Reading a nanobody interface one mutation at a time

The target is an ANTAR domain-containing protein from Streptomycetaceae.

Target sequence: MDIPRRLIELQRAVEAADNRYRSNAGENATVALAVWSDATAALVQGITDCAEEQGVPRREVERALEQAMRPPLPLD

Starting nanobody, numbered sequentially along the chain: QVQLQESGGGLVQAGSSLRLACAATGSSISGYVVGWYRQAPGKQRGMVAIILPNGGTVYADSVKGRFTISRDNAKNTVYLQMNSLKPEDTATYYCHAVRRREDSPGGGADHYWGQGTQVTVSS

This is the structural model for those sequences.
């Protein structure tokens, strides 16, 4: 199935915010967690919208997004 | 598992106050980031306020000074106090609870949405 670019970008935003949370402390970690939460909310809504538009279960959209997020393999 | 139920919406005049509640069942939400989001017809759902497990809060600029998010872990409930309501606050308000999974780097999360409660503010 085709995955909208917006979902890929949202997944990347979630991952980036998660990485900042892990790599920081104090106020920087607090900010990163809030960003992560907002990005996760947007991603979950986007997956739901995509599933409704495509007429498929959410899980199928999630699997397709996971495949689209795989890096092209592999570097040398 | 967590189920979320919003309540407290209604039709009010501009300048009025409302208090929304997001009651959780199934599991404690004390370790969750909990947020209120709103969606008007034809618009994308947007963040209104977020409360973190440590008590920190974040607000959208459009509601700062008017809305206050709070958490009562004993009642497993998160509230949104909405003061000085404006017609542009009219929307369906949704509660969202999310927690990182420590063992899933890069995006694993436990997340739940409520069904929404309607807030309508007339001029």
């Amino acid at each position: 199935m085709d995955i909208p670019r917006r979902l890929i970008e949202l997944q990347r935003a979630v991952e980036a915010a998660d990485n900042r949370y892990r790599s920081n402390a104090g106020e920087n970690a607090t900010v990163a967690l809030a960003v992560w939460s907002d990005a996760t909310a947007a991603l979950v809504q986007g997956i739901t919208d995509c599933a409704e538009e495509q007429g498929v279960p959410r899980r199928e959209v999630e699997r397709a997004l996971e495949q689209a997020m795989r890096p092209p393999l592999p570097l040398d | 598992q967590v189920q979320l139920q919003e309540s407290g919406g209604g039709l009010v005049q501009a300048g009025s106050s409302l208090r929304l509640a997001c009651a959780a069942t199934g599991s404690s939400i004390s370790g969750y980031v909990v947020g209120w989001y709103r969606q008007a017809p034809g618009k994308q759902r947007g963040m209104v306020a977020i409360i973190l497990p440590n008590g920190g809060t974040v607000y959208a600029d459009s509601v700062k000074g008017r809305f206050t998010i709070s958490r009562d872990n004993a009642k497993n409930t998160v509230y949104l106090q909405m003061n000085s309501l404006k017609p542009e606050d009219t929307a369906t308000y949704y509660c969202h609870a999310v927690r990182r999974r420590e063992d899933s780097p890069g995006g694993g999360a436990d997340h739940y949405w409520g069904q929404g409660t309607q807030v309508t503010v007339s001029s």

All structures and effects on binding described here are a prediction model's estimates, presumably reasonable ones, and none has been measured.

What happens when R100N replaces an arginine in the binder's CDR3 loop with asparagine? Predicted affinity falls sharply. In the starting design, our first parent, R100 forms a salt bridge with the target's D18 and lies against its Y21, L33 and W36, despite the like charge of the target's R22 nearby. Arginine offers a long stem for packing and a positive tip for pairing, and asparagine has neither. The mutant cannot be placed on the target with confidence, so that explanation is an inference from the parent's contacts.

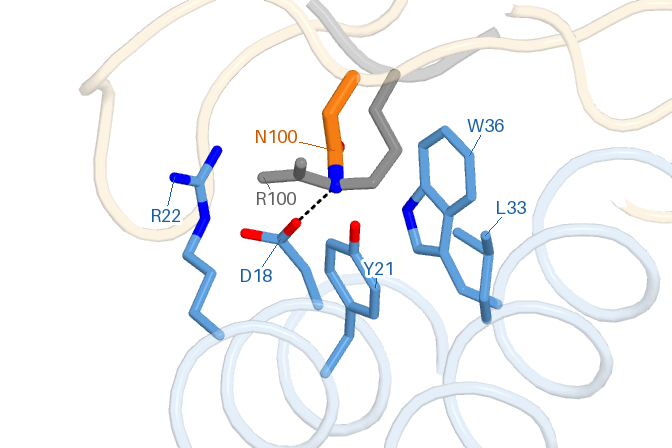
R100N is shown near target residues D18, Y21, R22, L33 and W36, with the old side chain gray, the new one orange and the target's residues blue. Here and below, any dashes link polar atoms that lie close in one sampled model; the discussion ignores those that don't recur across predictions.

How does leucine fare at the same position, in R100L? The mutant is a poorer predicted binder than the parent. Leucine could in principle pack against the target's aromatic Y21 and W36, but it has no charge to offer D18. No reliable binding arrangement emerges, which suggests that a greasy side chain alone cannot do arginine's job.

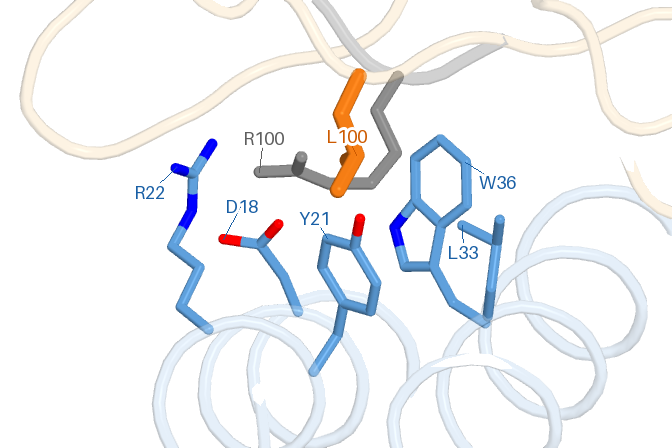
R100L is shown with the target's D18, Y21, R22, L33 and W36.

Further along CDR3, what does G106P do? Computed binding stays about the same. The glycine makes a backbone hydrogen bond to the target's D18, whereas proline, which has no backbone NH to donate, rests against the target's Q11. The new contact may offset the old one, or neither may matter much. The parent is kept.

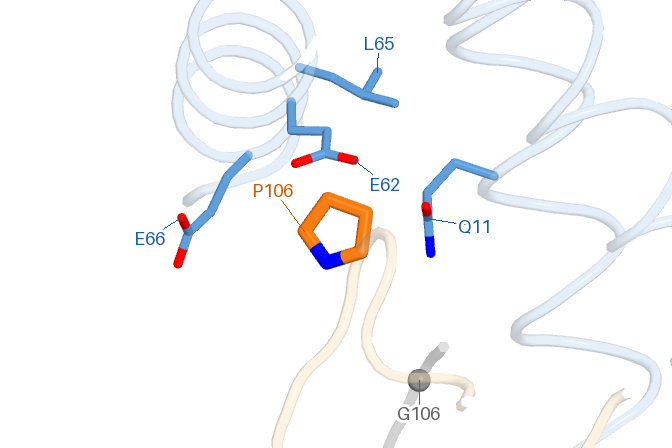
G106P is shown with the target's Q11, E62, L65 and E66, with the old binder laid onto the new pose.

Suppose the arginine is cut back to a methyl group, with R100A. What follows? Predicted affinity decreases. Alanine can neither pair with the target's D18 nor cover much of Y21, L33 and W36, and the placement of the binder becomes uncertain. So small a residue is unlikely to clash, which points to the loss of arginine's own interactions as the cause.

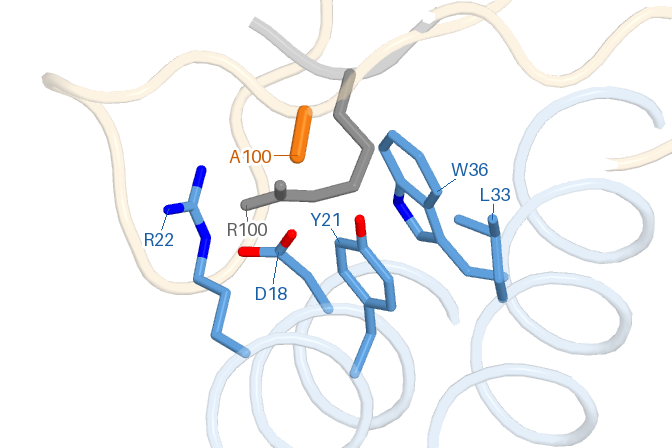
R100A is shown beside target residues D18, Y21, R22, L33 and W36.

And what of isoleucine, in R100I? Computed binding goes down steeply, again without a trustworthy model of the complex. Isoleucine is hydrophobic and branches close to the backbone, so it lacks both the reach and the charge that pair R100 with the target's D18. The contacts do not tell us why it fares worse than leucine or alanine.

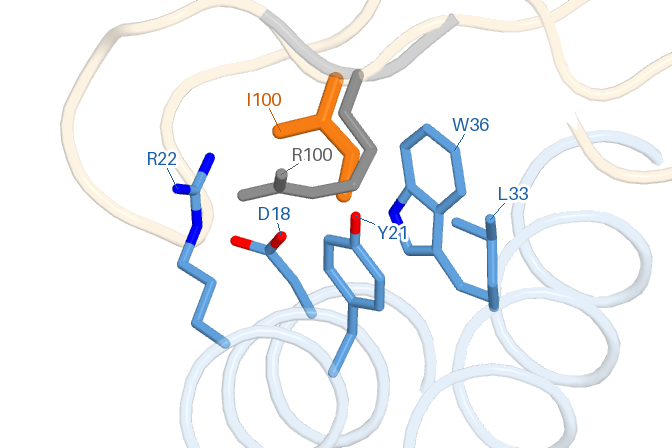
R100I is shown with the target's D18, Y21, R22, L33 and W36 around it.

Turning to CDR2, what is the effect of L52F? Predicted affinity falls. The parent's L52 sits against T30, L33 and A34, a largely nonpolar patch on a target helix. Phenylalanine keeps the hydrophobic character but brings a larger, rigid ring. The model finds no dependable fit for this mutant, and a reasonable inference is that the ring is hard to accommodate so close to the helix.

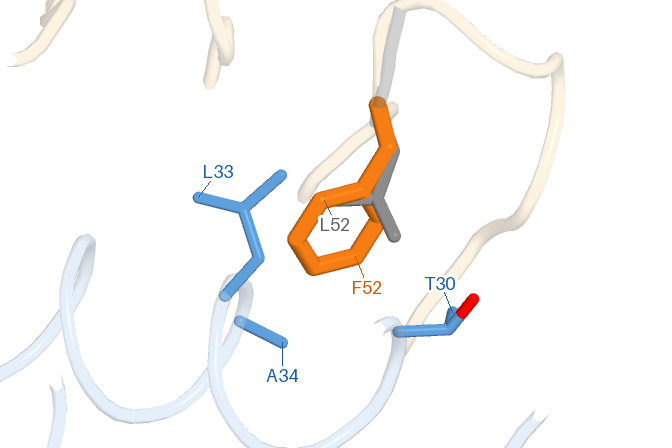
L52F is shown with the target's T30, L33 and A34, with the variant laid onto the earlier design's pose.

What about tyrosine there, in L52Y? This is a much poorer predicted binder, and how it would sit on the target is unclear. Tyrosine adds a hydroxyl to the ring, making it longer still and giving it a polar end that needs water or a partner. Either feature could be awkward where leucine meets the target's T30, L33 and A34.

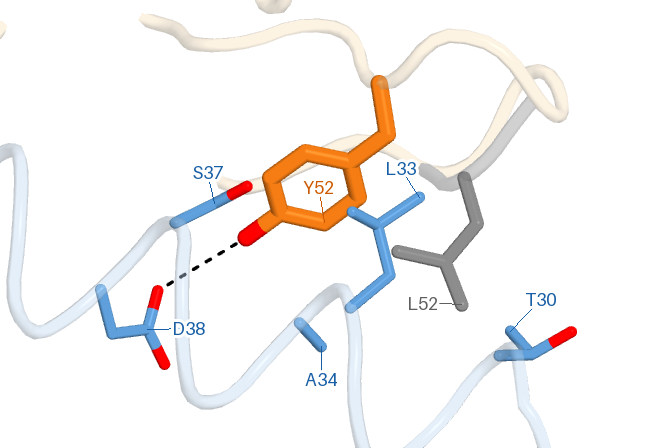
L52Y is shown with target residues T30, L33, A34, S37 and D38.

Back in CDR3, how does G106N compare with the parent? Predicted affinity is essentially unchanged. The backbone hydrogen bond to the target's D18 is no longer seen, and the asparagine only grazes the target's Q11 and E15. Two quite different residues have now given up that bond at no evident cost, so it probably contributes little. Glycine stays.

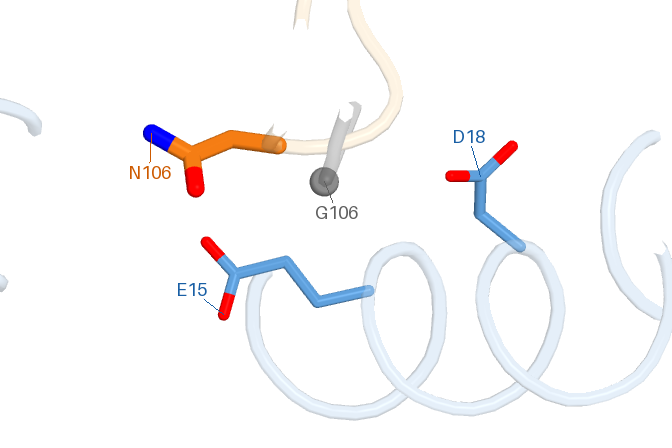
G106N is shown near the target's E15 and D18.

What comes of E102V, which trades an acidic CDR3 side chain for a small hydrophobic one? Computed binding holds about level. Neither the glutamate nor the valine keeps up a contact with the target in this setting. Even a big change in chemistry can pass unnoticed when the residue has no partner, and the parent remains as it is.

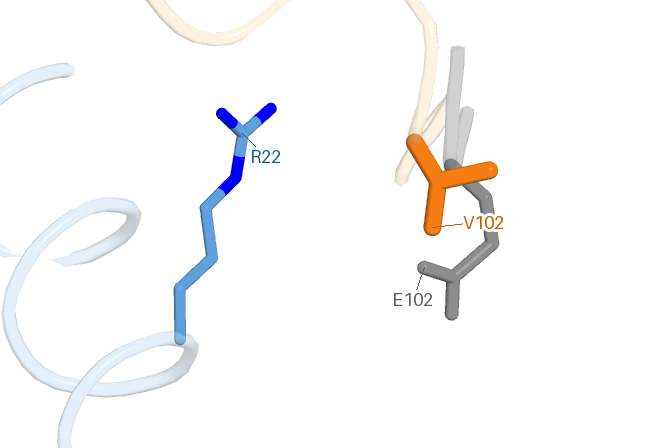
E102V is shown with the target's R22.

Now take L52V in CDR2. Which way does it go? Predicted affinity increases. Valine, one carbon smaller than leucine, still packs against the target's T30 and L33, while the binder's I50 picks up the contact with A34. Elsewhere the binder loses a hydrogen bond from its R45 to the target's Q45, along with the packing of its V98 on the target's T40 and its R100 on the target's L33.

The shorter side chain may let CDR2 settle more comfortably against the helix, which would also fit the results for the aromatic rings. Notice that a design can give up several contacts and still come out ahead. L52V is carried forward as the new parent.

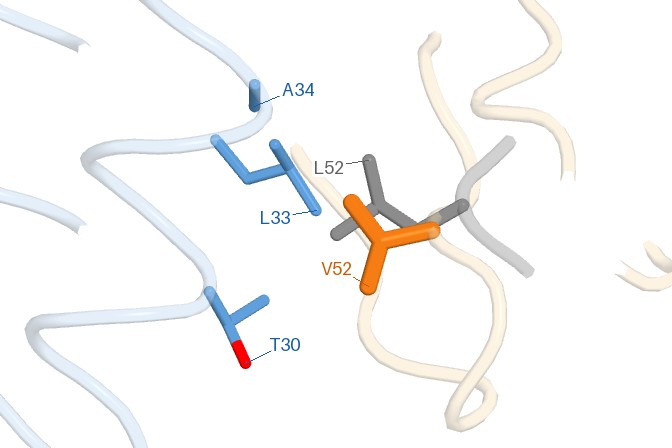
L52V is shown against the target's T30, L33 and A34.

From this parent, what does V52A bring? Predicted affinity drops a long way, and the binder no longer has a well-defined position. Alanine lacks the two methyl branches with which valine meets the target's T30 and L33, so it probably leaves the patch underfilled. Taken together, the variants suggest a narrow size preference: valine suits best, leucine is workable, alanine is too small and the rings are too large.

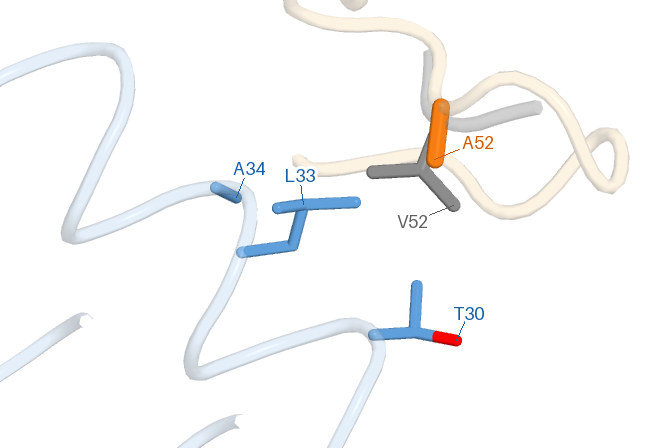
V52A is shown with target residues T30, L33 and A34.

Near the end of CDR3, how does H111D turn out? The mutant is a better predicted binder. Aspartate packs against the target's V44, just as histidine does, and the only other change is that the binder's framework residue Y37 loses its contact with the target's A41. These contacts do not explain the gain, since an acid has no special liking for valine. An effect on the loop's shape is possible but unproven. H111D joins L52V in the parent.

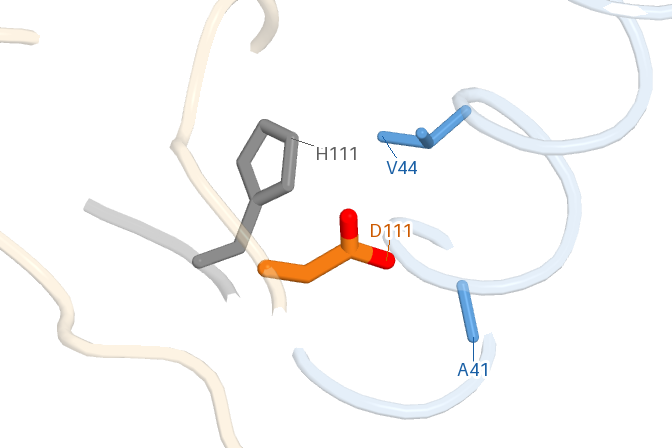
H111D is shown near the target's A41 and V44.

What does N54D, which puts an acid in CDR2, do to this parent? Predicted affinity rises. Asparagine and aspartate are nearly the same shape, and each only brushes the target's T30. The visible difference is in another loop, where the binder's E102 gains a backbone hydrogen bond to the target's R22. The added charge may shift how the binder sits, though the local contacts do not show how. N54D is kept, so the parent now carries three mutations.

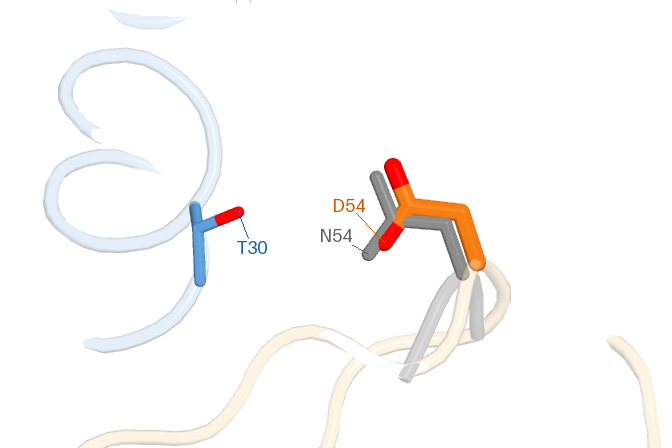
N54D is shown beside the target's T30.

What happens with V98L in CDR3? Computed binding goes down. Valine lies against the target's W36 and S37, and leucine keeps both contacts while also reaching the target's T40. Touching more of the target does not guarantee a better fit. The longer side chain may crowd this spot, or the loop may be better supported by valine's branching near the backbone. The parent keeps V98.

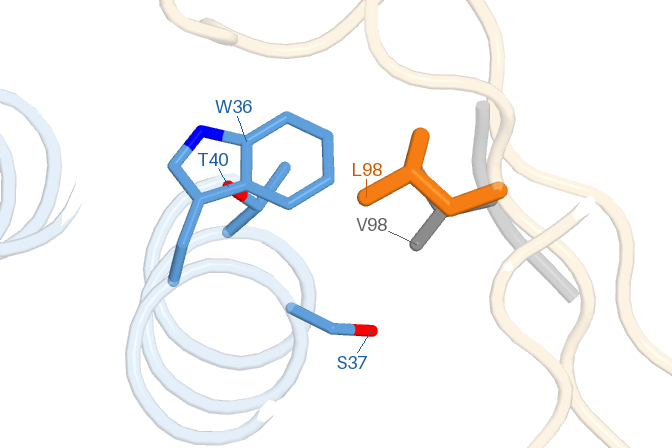
V98L is shown with the target's W36, S37 and T40.

How does G106P behave in the present parent? Predicted affinity is once more about the same. Here the glycine's backbone hydrogen bond goes to the target's Q11. Proline replaces it with packing against the target's Q11, L65 and E66, while the binder's E102 loses its backbone bond to the target's R22. This part of the loop seems able to trade one set of contacts for another with little net effect, and the mutation is not adopted.

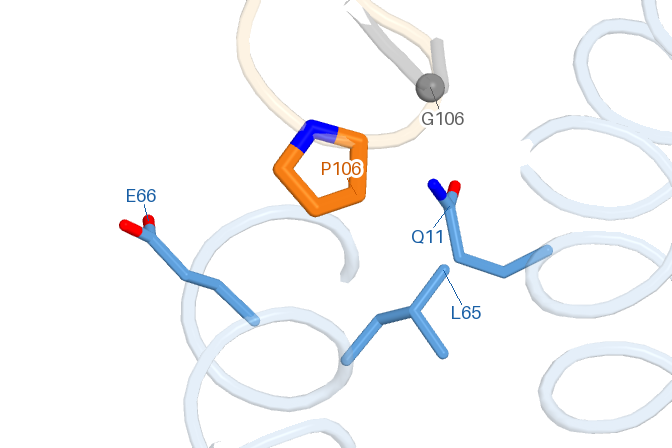
G106P is shown with the target's Q11, L65 and E66, with the old binder laid onto the new pose.

And R100L, made in this same parent? Predicted affinity decreases greatly, and this time there are contacts to compare. Arginine here pairs with the target's D18 and packs on Y21, L33 and W36. Leucine keeps Y21 and W36 but loses L33 and the salt bridge. The binder's Y37 also loses a hydrogen bond to the target's D38. New contacts appear, from the binder's Y37, M47 and G106 to the target's A41, D38 and D18 respectively, but they do not compensate.

Removing the like charge next to the target's R22 is evidently not enough either. Every replacement tried at position 100 is consistent with a need for arginine's combination of length and positive charge.

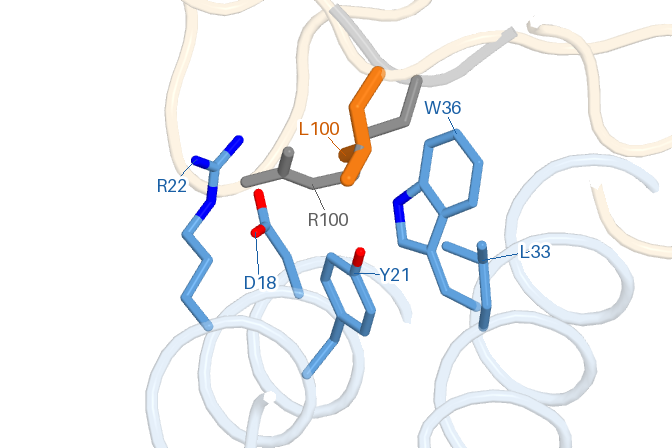
R100L is shown among target residues D18, Y21, R22, L33 and W36.

In CDR2, what is the result of G56R? The mutant is a far poorer predicted binder. Glycine makes only a glancing contact with the target's T30, whereas arginine packs on both T30 and E27, without forming a salt bridge. Across the interface, the binder's Y37 swaps its hydrogen bond to the target's D38 for packing on A41, and the binder's V58 and D111 lose contact with the target's V31 and V44. Such scattered changes suggest that the large side chain nudges the whole binder out of its preferred position.

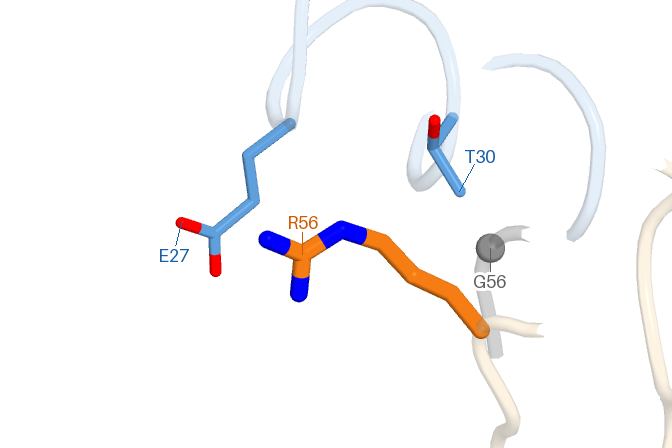
G56R is shown with the target's E27 and T30.

How does asparagine do at that position, in G56N? Computed binding again goes down sharply. Asparagine packs against the target's T30 and even hydrogen bonds to it, but the binder's Y37 is left merely touching the target's D38, with its hydrogen bond gone. Both replacements for G56 thus add local contacts and disturb the same distant bond. Glycine may be needed because there is little room here, or because the CDR2 turn requires a backbone shape that other residues adopt poorly.

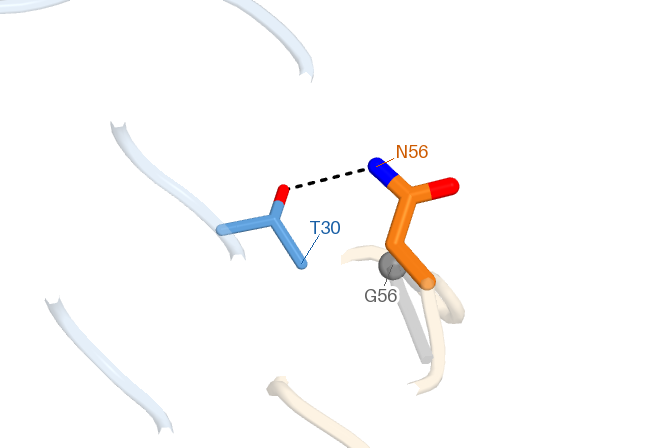
G56N is shown next to the target's T30.

The best design overall carries L52V, N54D and H111D. It is a far better predicted binder than the starting nanobody, and its interface is modelled with confidence.

Final sequence: QVQLQESGGGLVQAGSSLRLACAATGSSISGYVVGWYRQAPGKQRGMVAIIVPDGGTVYADSVKGRFTISRDNAKNTVYLQMNSLKPEDTATYYCHAVRRREDSPGGGADDYWGQGTQVTVSS

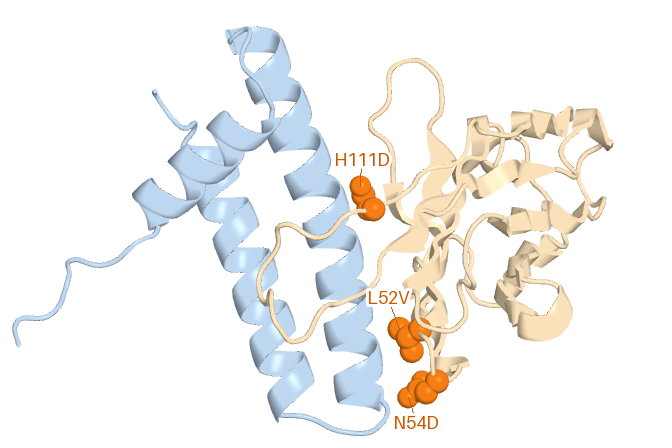
The whole final complex is shown with the target pale blue, the binder pale orange and the side chains that differ from the start as orange spheres.

So what does this target want from a binder? Above all, the predictions favor arginine at binder position 100, pairing with the target's D18 and lying across its Y21, L33 and W36. They also favor compact hydrophobic side chains along the target's helical face: valine at binder position 52 against T30 and L33, and valine at 98 against W36 and S37. Glycine is preferred at binder position 56, and aspartate at 54 and 111, although the contacts leave the benefit of those acids unexplained.

The rest of the modelled interface includes the binder's V33, I50 and V58 on the target's helix from V31 to S37, the binder's H96 and W113 on the target's A41, and the hydrogen bond from the binder's Y37 to the target's D38. None of these positions is tested by mutation. Binder position 106 tolerates the changes tried. Position 102 accepts valine in the starting design, but in the final one its glutamate forms a backbone hydrogen bond and a salt bridge with the target's R22, so that freedom may not carry over.

The predictions argue against uncharged replacements for the binder's R100, aromatic rings or alanine at 52, leucine at 98, and added side chains at 56. On this surface, they favor a side chain that fits over one that simply makes more contacts.